User: The target is a toxin from Acidobacteriota, possibly a single domain of it, with this sequence: MANSYKITEFAVSDLKEIWEYIAEFNSESASRTINELTEKFHLLANNPMLGRTEHDYIIGLRSFPYKKYVIYYFPTENGVEIYRVFHGARNIEDSFEDYFEGLKS

The starting nanobody, numbered sequentially along the chain like the target, is: EVQLVESGGGLVQAGGSLRLSCAASGSISDSFVMRWYRQAPGKQRELVASILDSGSTTYVDSVKGRFTISRDNAENTLYLQMNSLKPEDTAVYYCWDLFITTQIGQYWGQGTQVTVSS

Backbone model:
Amino acid sequence: MANSYKITEFAVSDLKEIWEYIAEFNSESASRTINELTEKFHLLANNPMLGRTEHDYIIGLRSFPYKKYVIYYFPTENGVEIYRVFHGARNIEDSFEDYFEGLKS
Amino acid sequence: EVQLVESGGGLVQAGGSLRLSCAASGSISDSFVMRWYRQAPGKQRELVASILDSGSTTYVDSVKGRFTISRDNAENTLYLQMNSLKPEDTAVYYCWDLFITTQIGQYWGQGTQVTVSS
């Protein structure tokens, strides 16, 4: 059985924002960037421990940089779950507030 | 899996109108972006028009005011209304669909020929 990735609705929203931003400047680059990120999702699904641990933010979280982006994900039994995709240098703690709010409910 | 089939192309005189349709085999309710591209003989494929799931549209400058992209999610169909056609609009027109959901996919149609005679 091949390893696979899942994408959270947060990461779906992140990818749509990335596409929209790039598409204002170059529509083909927007599509290419999404394809390149998807290739990295497949890579991580087959190599879940490849990214660095980010347990200081969320236990089990890992990060993998690609170009200007950082892919945040959780290893799963059969692959990975892509949690967020951020442009680098964002305030990481504030960006994960939605995860912690979900835990409080 | 989504299959896209274009129709509505043909031969038309300059100044005329055509409406292209792109029928999807599956639901387009979750399509993030749908587009029309065209490719004239000896040229690279170029973007003509885009429509987002929000309804927001964009057009290449050469077709603004003449072409209208729209989508009907209930009929799983994308449209391109082409008015005031010019010989330079002659091309094969392609439908394109991008899903960004729990799966990511891009799908192309096979194309429909539009020929505008002077």

Advisor: All structures and effects on binding here are computed predictions, not measurements.

User: What does the nanobody change Leu98→Trp do to affinity for the target?

Advisor: It reduces predicted affinity, so the starting design stays. Leu98, in the binder's CDR3 loop, rests against the target's Trp19. With tryptophan there, the complex has no reliable predicted arrangement, perhaps because the large ring lacks room.

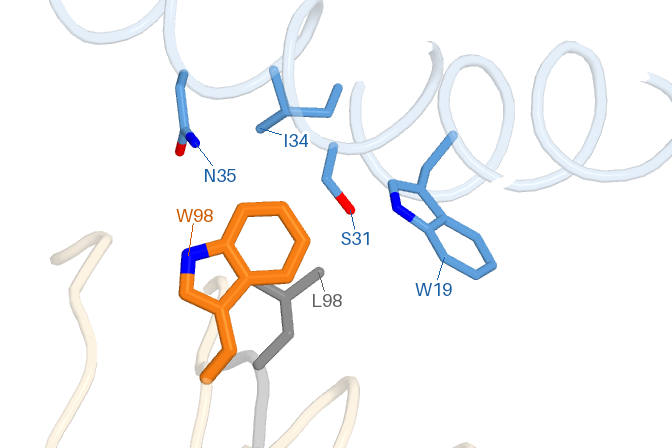
Leu98→Trp near the target's Trp19, Ser31, Ile34 and Asn35, with the old side chain gray, the new one orange and target residues blue. These views use one predicted model apiece and draw its polar contacts as dashes; the description keeps to bonds found in a majority of the models.

User: Would you keep or drop a design with Phe32→Asn, Arg35→Gln and Leu52→Tyr?

Advisor: Drop it; predicted binding suffers badly. In the binder's CDR1, Phe32 lies against the target's Lys16, Trp19 and Glu20, and Arg35 hydrogen-bonds to the target's Ser27. Leu52, in CDR2, also meets Trp19. The new design has no dependable placement, and no single change can be blamed.

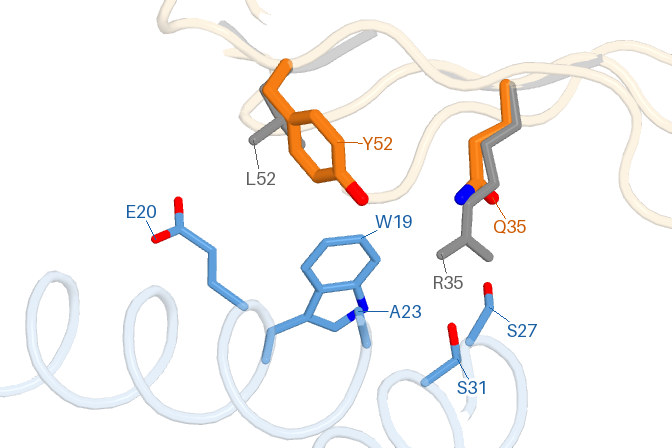
Arg35→Gln and Leu52→Tyr, overlaid on the earlier pose, near the target's Trp19, Glu20 and Ser27.

User: Does Phe32→Asp on its own sacrifice binding strength?

Advisor: Yes, a great deal of predicted strength is lost, along with any clear docking position. The binder's phenylalanine covers part of the target's Trp19 and the neighboring Lys16 and Glu20. Aspartate probably offers too little nonpolar surface, and its negative charge may repel Glu20.

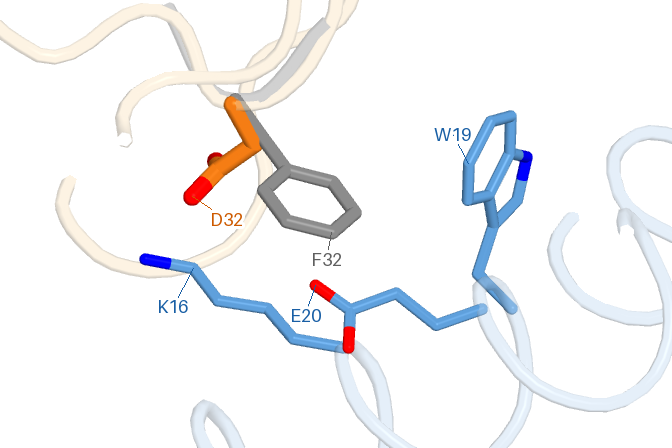
Phe32→Asp, overlaid on the earlier pose, beside the target's Lys16, Trp19 and Glu20.

User: Gain, loss or no change from Val33→Gly?

Advisor: A large predicted loss. Val33, in the binder's CDR1, sits against the target's Trp19, and with glycine the binding geometry becomes uncertain. Removing the side chain likely leaves a gap beside the ring and may loosen the loop.

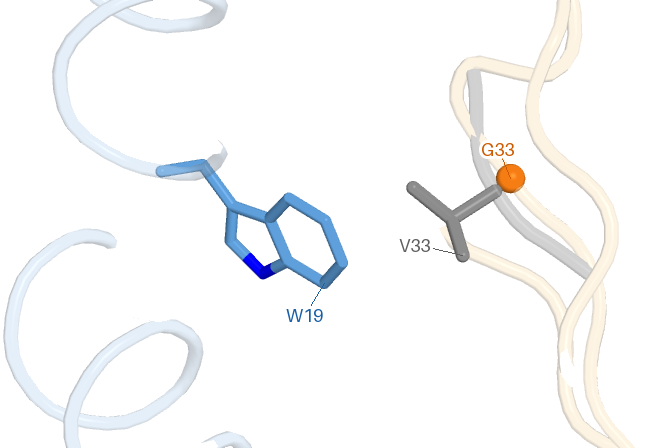
Val33→Gly, overlaid on the earlier pose, beside the target's Trp19.

User: Assume Phe32→Lys, Trp96→Met and Ile100→Leu are introduced. Is binding predicted to drop?

Advisor: Yes, steeply. Besides replacing the binder's ring at the target's Trp19, this alters CDR3, where Trp96 grazes the target's Ser31 and Ile100 nestles among its Val12, Leu15, Lys16 and Ile34. No trustworthy complex emerges. The new lysine might repel Lys16, but the effects can't be separated.

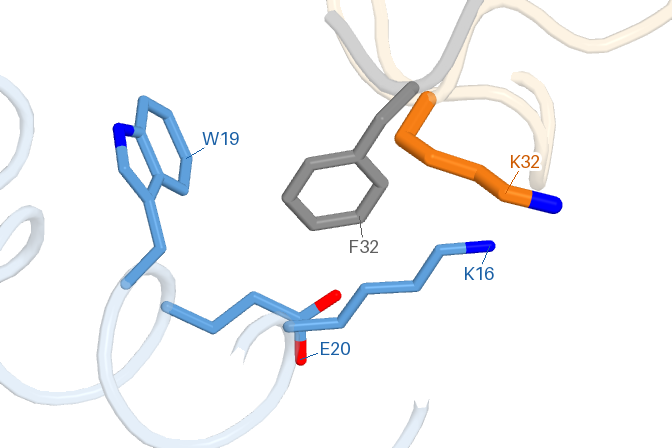
Phe32→Lys, overlaid on the earlier pose, near the target's Lys16, Trp19 and Glu20.

User: Does Ile104→Phe strengthen or weaken the complex?

Advisor: It greatly weakens the predicted complex and leaves its arrangement unresolved. Ile104, in the binder's CDR3, fits against the target's Ile7, Leu15 and Phe41, a nonpolar patch where a strand meets helices. Phenylalanine is nonpolar too, so the likely problem is its size and flat shape.

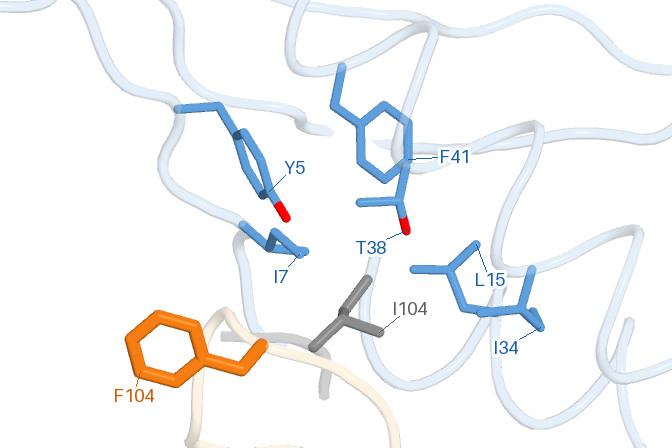
Ile104→Phe, overlaid on the earlier pose, among target residues including Ile7, Leu15 and Phe41.

User: What does Val33→Leu do to affinity?

Advisor: It lowers predicted affinity. The binder's valine touches the target's Trp19, whereas the leucine design finds no convincing position. Since glycine also fares poorly, this spot seems to need a side chain of closely matched size.

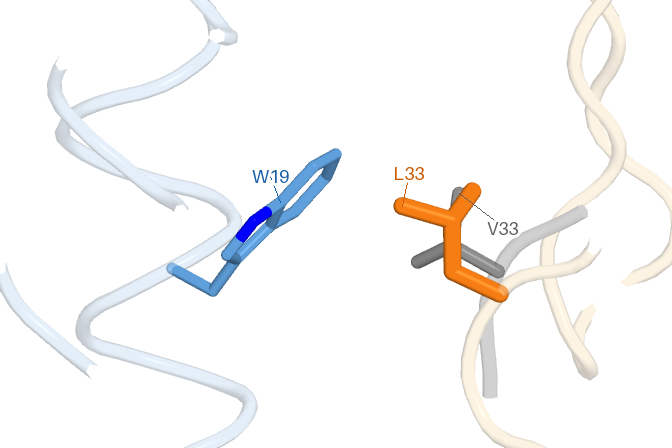
Val33→Leu beside the target's Trp19.

User: Would you keep or drop Leu52→Val?

Advisor: Keep it; predicted binding improves, making this the best design so far. Both side chains contact the target's Trp19, and the differences appear elsewhere. The binder's Thr102 now forms a backbone-to-backbone hydrogen bond with the target's Ile7, and its Gln103 bonds to the backbone of the target's Tyr5. Less favorably, the binder's Asp53 comes near the target's similarly charged Glu20. The smaller valine may let the nanobody settle differently, bringing CDR3 against the target's strand.

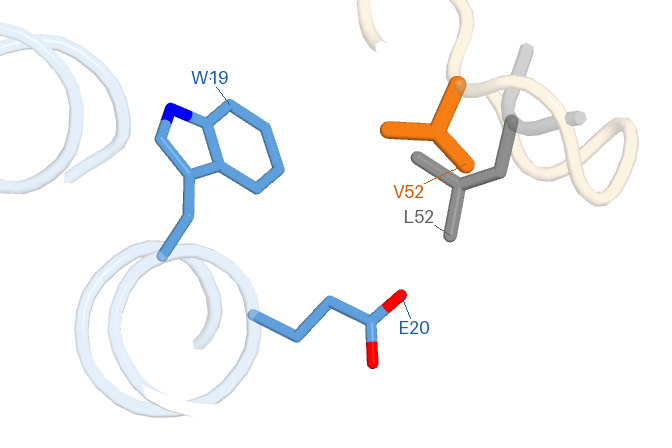
Leu52→Val near the target's Trp19 and Glu20.

User: Do Ser50→Leu, Thr102→Glu and Gln106→Phe together sacrifice binding strength?

Advisor: No, predicted strength improves, and all three carry forward in the best design so far. In CDR3, Glu102 keeps the backbone bond to the target's Ile7 while lying along its Lys6 and forming a salt bridge with it. Phe106 trades glutamine's hydrogen bond to the target's Asn35 for close contact with Ile34 and Asn35. In CDR2, Leu50 brushes the target's Trp19, as serine does, and also Ser27.

Elsewhere, the binder's Ile104 gains contact with the target's Thr38, and its Phe32 loses contact with the target's Glu20. Charge pairing and added nonpolar surface are plausible benefits, but the credit belongs to the set.

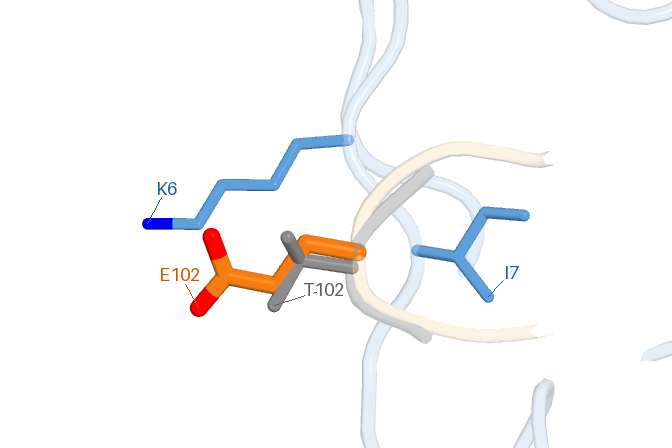
Thr102→Glu beside the target's Lys6 and Ile7.

User: Gain, loss or no change from going back with Val52→Leu?

Advisor: Essentially no predicted change, so valine stays. Either binder residue rests on the target's Trp19. Valine's earlier advantage apparently depends on the surrounding sequence.

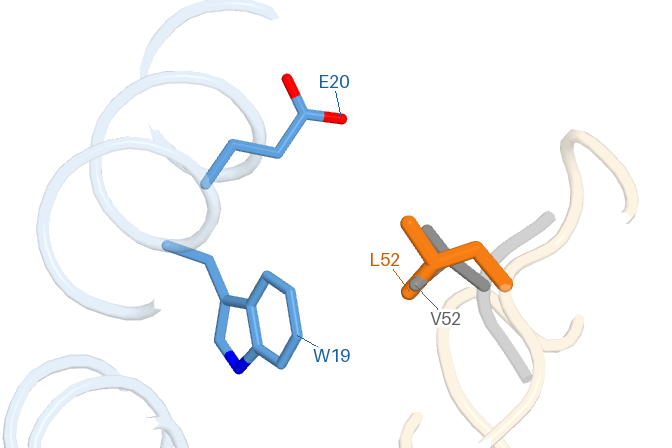
Val52→Leu near the target's Trp19 and Glu20.

User: Assume Ile100→Val, Thr101→Gly and Ile104→Phe are introduced. Is binding predicted to drop?

Advisor: Yes, sharply, with no credible docking. In the best design so far, the binder's Ile100 meets the target's Val12, Leu15 and Lys16, and its Thr101 skims the target's Ile7 and Val12. Its Ile104 contacts the target's Ile7, Ile34, Thr38 and Phe41, with a backbone hydrogen bond to Tyr5. Phe104 is a suspect, given its earlier result alone, though the other changes may contribute.

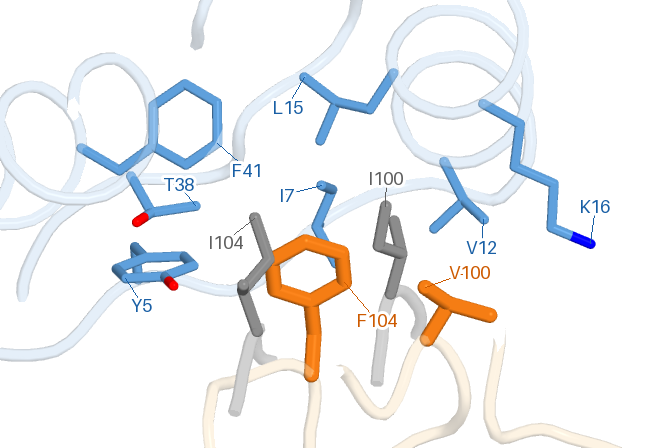
Ile104→Phe and Ile100→Val near target residues including Ile7, Val12, Leu15 and Phe41.

User: Does Val33→Ile strengthen or weaken the complex?

Advisor: It weakens the predicted complex considerably. The binder's isoleucine still touches the target's Trp19, as valine does, so the contacts don't explain the loss. One extra carbon may be too much here, which would fit the leucine result.

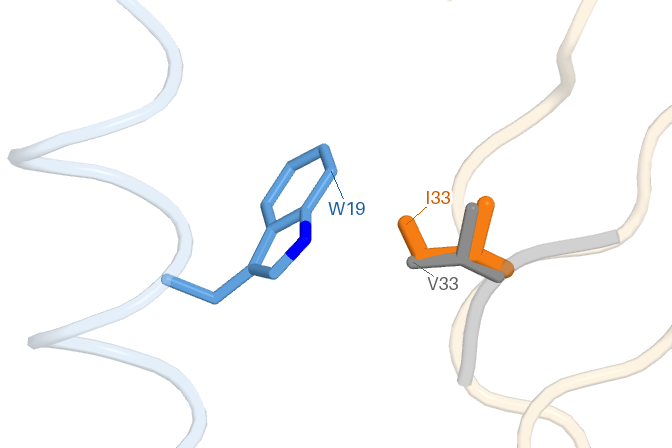
Val33→Ile beside the target's Trp19.

User: What do Phe32→Asp, Val33→Leu and Asp53→Glu do to affinity?

Advisor: They cut predicted affinity drastically, and the nanobody's placement becomes unclear. The binder's Phe32 and Val33 both lean on the target's Trp19, and its Asp53 now has a salt bridge to the target's Lys16. The first two changes are each unfavorable alone, so this says little about Glu53.

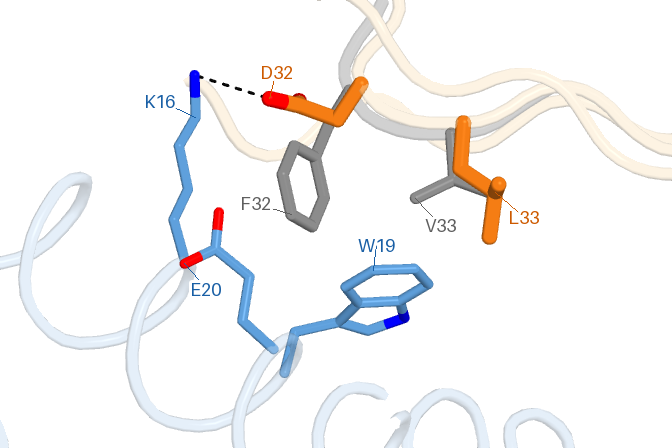
Phe32→Asp and Val33→Leu near the target's Lys16, Trp19 and Glu20.

User: Would you keep or drop Arg35→Phe with Asp53→Ser and Ile104→Leu?

Advisor: Drop them; predicted binding suffers heavily, and no firm arrangement remains. In the best design so far, the binder's Arg35 forms a salt bridge with the target's Glu28 and hydrogen-bonds to its Ser31 and Ser27 backbone. Phenylalanine can do neither, serine removes the charge facing the target's Lys16, and leucine reshapes the side chain facing its Ile7 and Phe41. Which matters most is unknown.

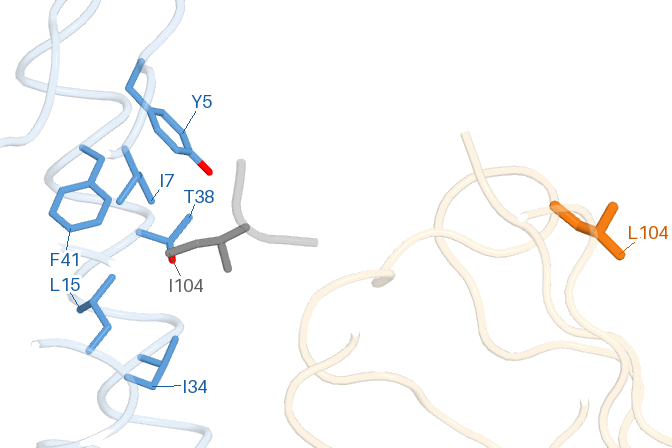
Ile104→Leu, overlaid on the earlier pose, near the target's Ile7, Ile34, Thr38 and Phe41.

User: Do Phe32→Tyr, Asp53→Asn and Ile100→Leu sacrifice binding strength?

Advisor: Yes, predicted strength falls a long way, without a well-defined complex. Tyrosine adds a hydroxyl to the ring facing the target's Lys16 and Trp19, asparagine removes the charge paired with Lys16, and leucine shifts the branch facing the target's Val12 and Leu15. Each is chemically modest, but all alter binder residues around Lys16, so their effects may add up.

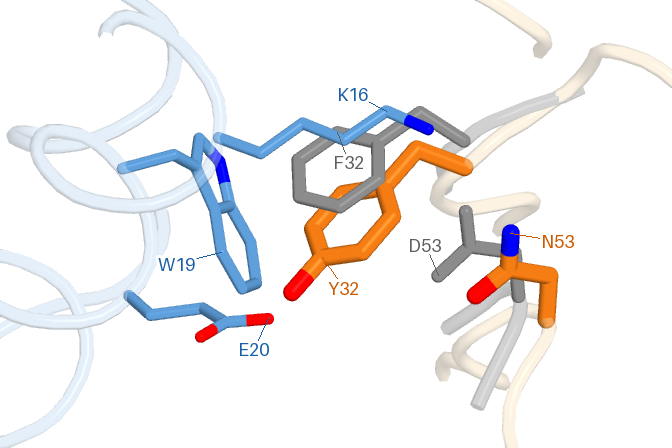
Phe32→Tyr and Asp53→Asn, overlaid on the earlier pose, near the target's Lys16, Trp19 and Glu20.

User: Gain, loss or no change from Glu102→Asn?

Advisor: A predicted loss. The binder's asparagine preserves the backbone bond to the target's Ile7 but gives up both the salt bridge and the close contact with its Lys6. The binder's Gln103 also stops resting against the target's Tyr5. Glutamate's charge and reach probably help hold this loop along the strand.

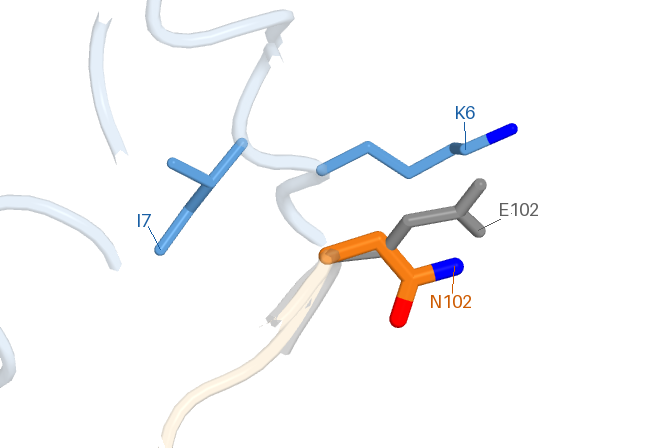
Glu102→Asn beside the target's Lys6 and Ile7.

User: Assume Phe32→Leu, Arg35→Gly and Glu102→Gln are introduced. Is binding predicted to drop?

Advisor: Yes, by a wide margin. The binder's Leu32 still meets the target's Lys16 and Trp19, but Gly35 keeps none of arginine's links to the target's Ser27, Glu28 and Ser31. Gln102 retains the backbone bond to the target's Ile7 and loses its Lys6. That echoes Asn102, though the share of each change is unresolved.

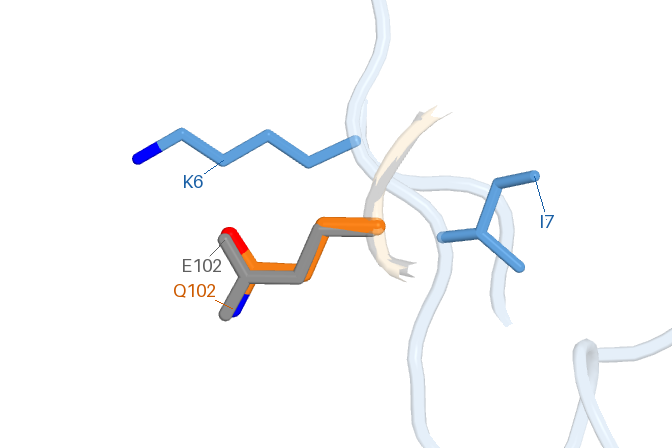
Glu102→Gln beside the target's Lys6 and Ile7.

User: Does Leu98→Phe strengthen or weaken the complex?

Advisor: It markedly weakens the predicted complex. The binder's Leu98 only grazes the target's Ile34 in the best design so far. Phenylalanine presses against it, but the binder's Phe106 then loses contact with both Ile34 and Asn35. The rings seem to compete for space, and, as with tryptophan, extra bulk here appears costly.

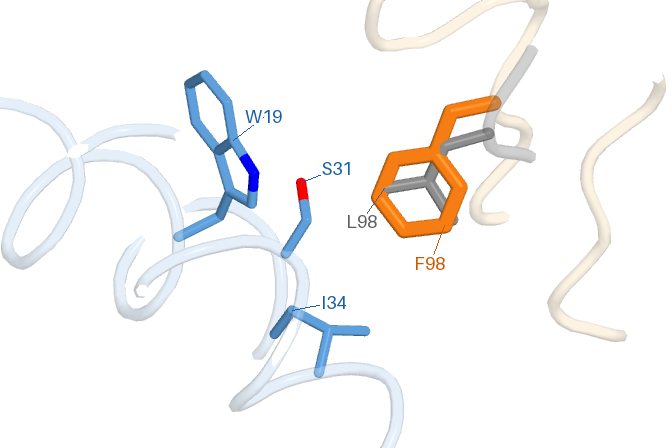
Leu98→Phe near the target's Trp19, Ser31 and Ile34.

User: What does Arg35→Thr do to affinity?

Advisor: It raises predicted affinity, so threonine is kept. The binder gives up arginine's salt bridge to the target's Glu28 and its hydrogen bonds to Ser27 and Ser31, and threonine makes no consistent target contact. The contacts therefore don't explain the gain. Possibly a long, charged side chain costs more to confine here than its bonds repay, while threonine suits the binder's own strand.

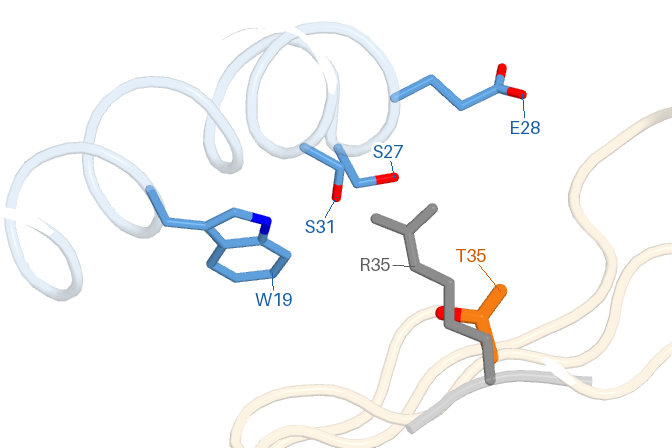
Arg35→Thr near the target's Trp19, Ser27, Glu28 and Ser31.

User: Which design is best overall?

Advisor: The one carrying Arg35→Thr, Ser50→Leu, Leu52→Val, Thr102→Glu and Gln106→Phe. It is predicted to bind far better than the start, with a confidently modelled interface. Its sequence is: EVQLVESGGGLVQAGGSLRLSCAASGSISDSFVMTWYRQAPGKQRELVALIVDSGSTTYVDSVKGRFTISRDNAENTLYLQMNSLKPEDTAVYYCWDLFITEQIGFYWGQGTQVTVSS

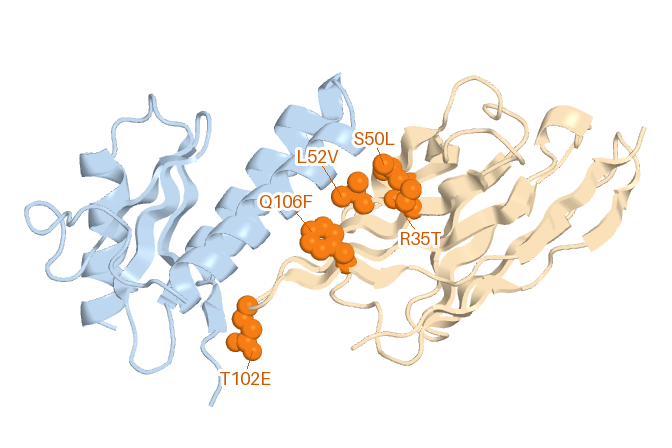
The whole final complex, with the target pale blue, the binder pale orange and side chains that differ from the start as orange spheres.

User: What does this target want from a binder?

Advisor: The predictions favor closely fitted nonpolar side chains around the target's Trp19, supplied by the binder's Phe32, Val33, Leu50 and Val52. Position 33 prefers valine to glycine, leucine or isoleucine, while 52 can take valine or leucine. Every design replacing Phe32 fares much worse, though only aspartate is tested alone.

They also favor branched nonpolar residues in CDR3, with Ile100 against the target's Val12 and Leu15, and Ile104 against its Ile7, Ile34, Thr38 and Phe41. The binder's Phe106 covers the target's Ile34 and Asn35, and binder residues 102 to 104 hydrogen-bond to the target's backbone at Tyr5 and Ile7.

Acidic residues appear to suit the target's lysines. The binder's Asp53 pairs with Lys16, despite the target's nearby Glu20. Its Glu102 lies along Lys6 and outperforms asparagine, although that salt bridge is absent from the final model. The target's Glu28 and Ser31 are met by the binder's Tyr37, Leu47 and Trp96, and threonine is favored over arginine at binder position 35.

The changes to avoid, on these predictions, are aromatic rings at binder positions 98 and 104, aspartate at 32, resizing Val33 and removing the charge at 102.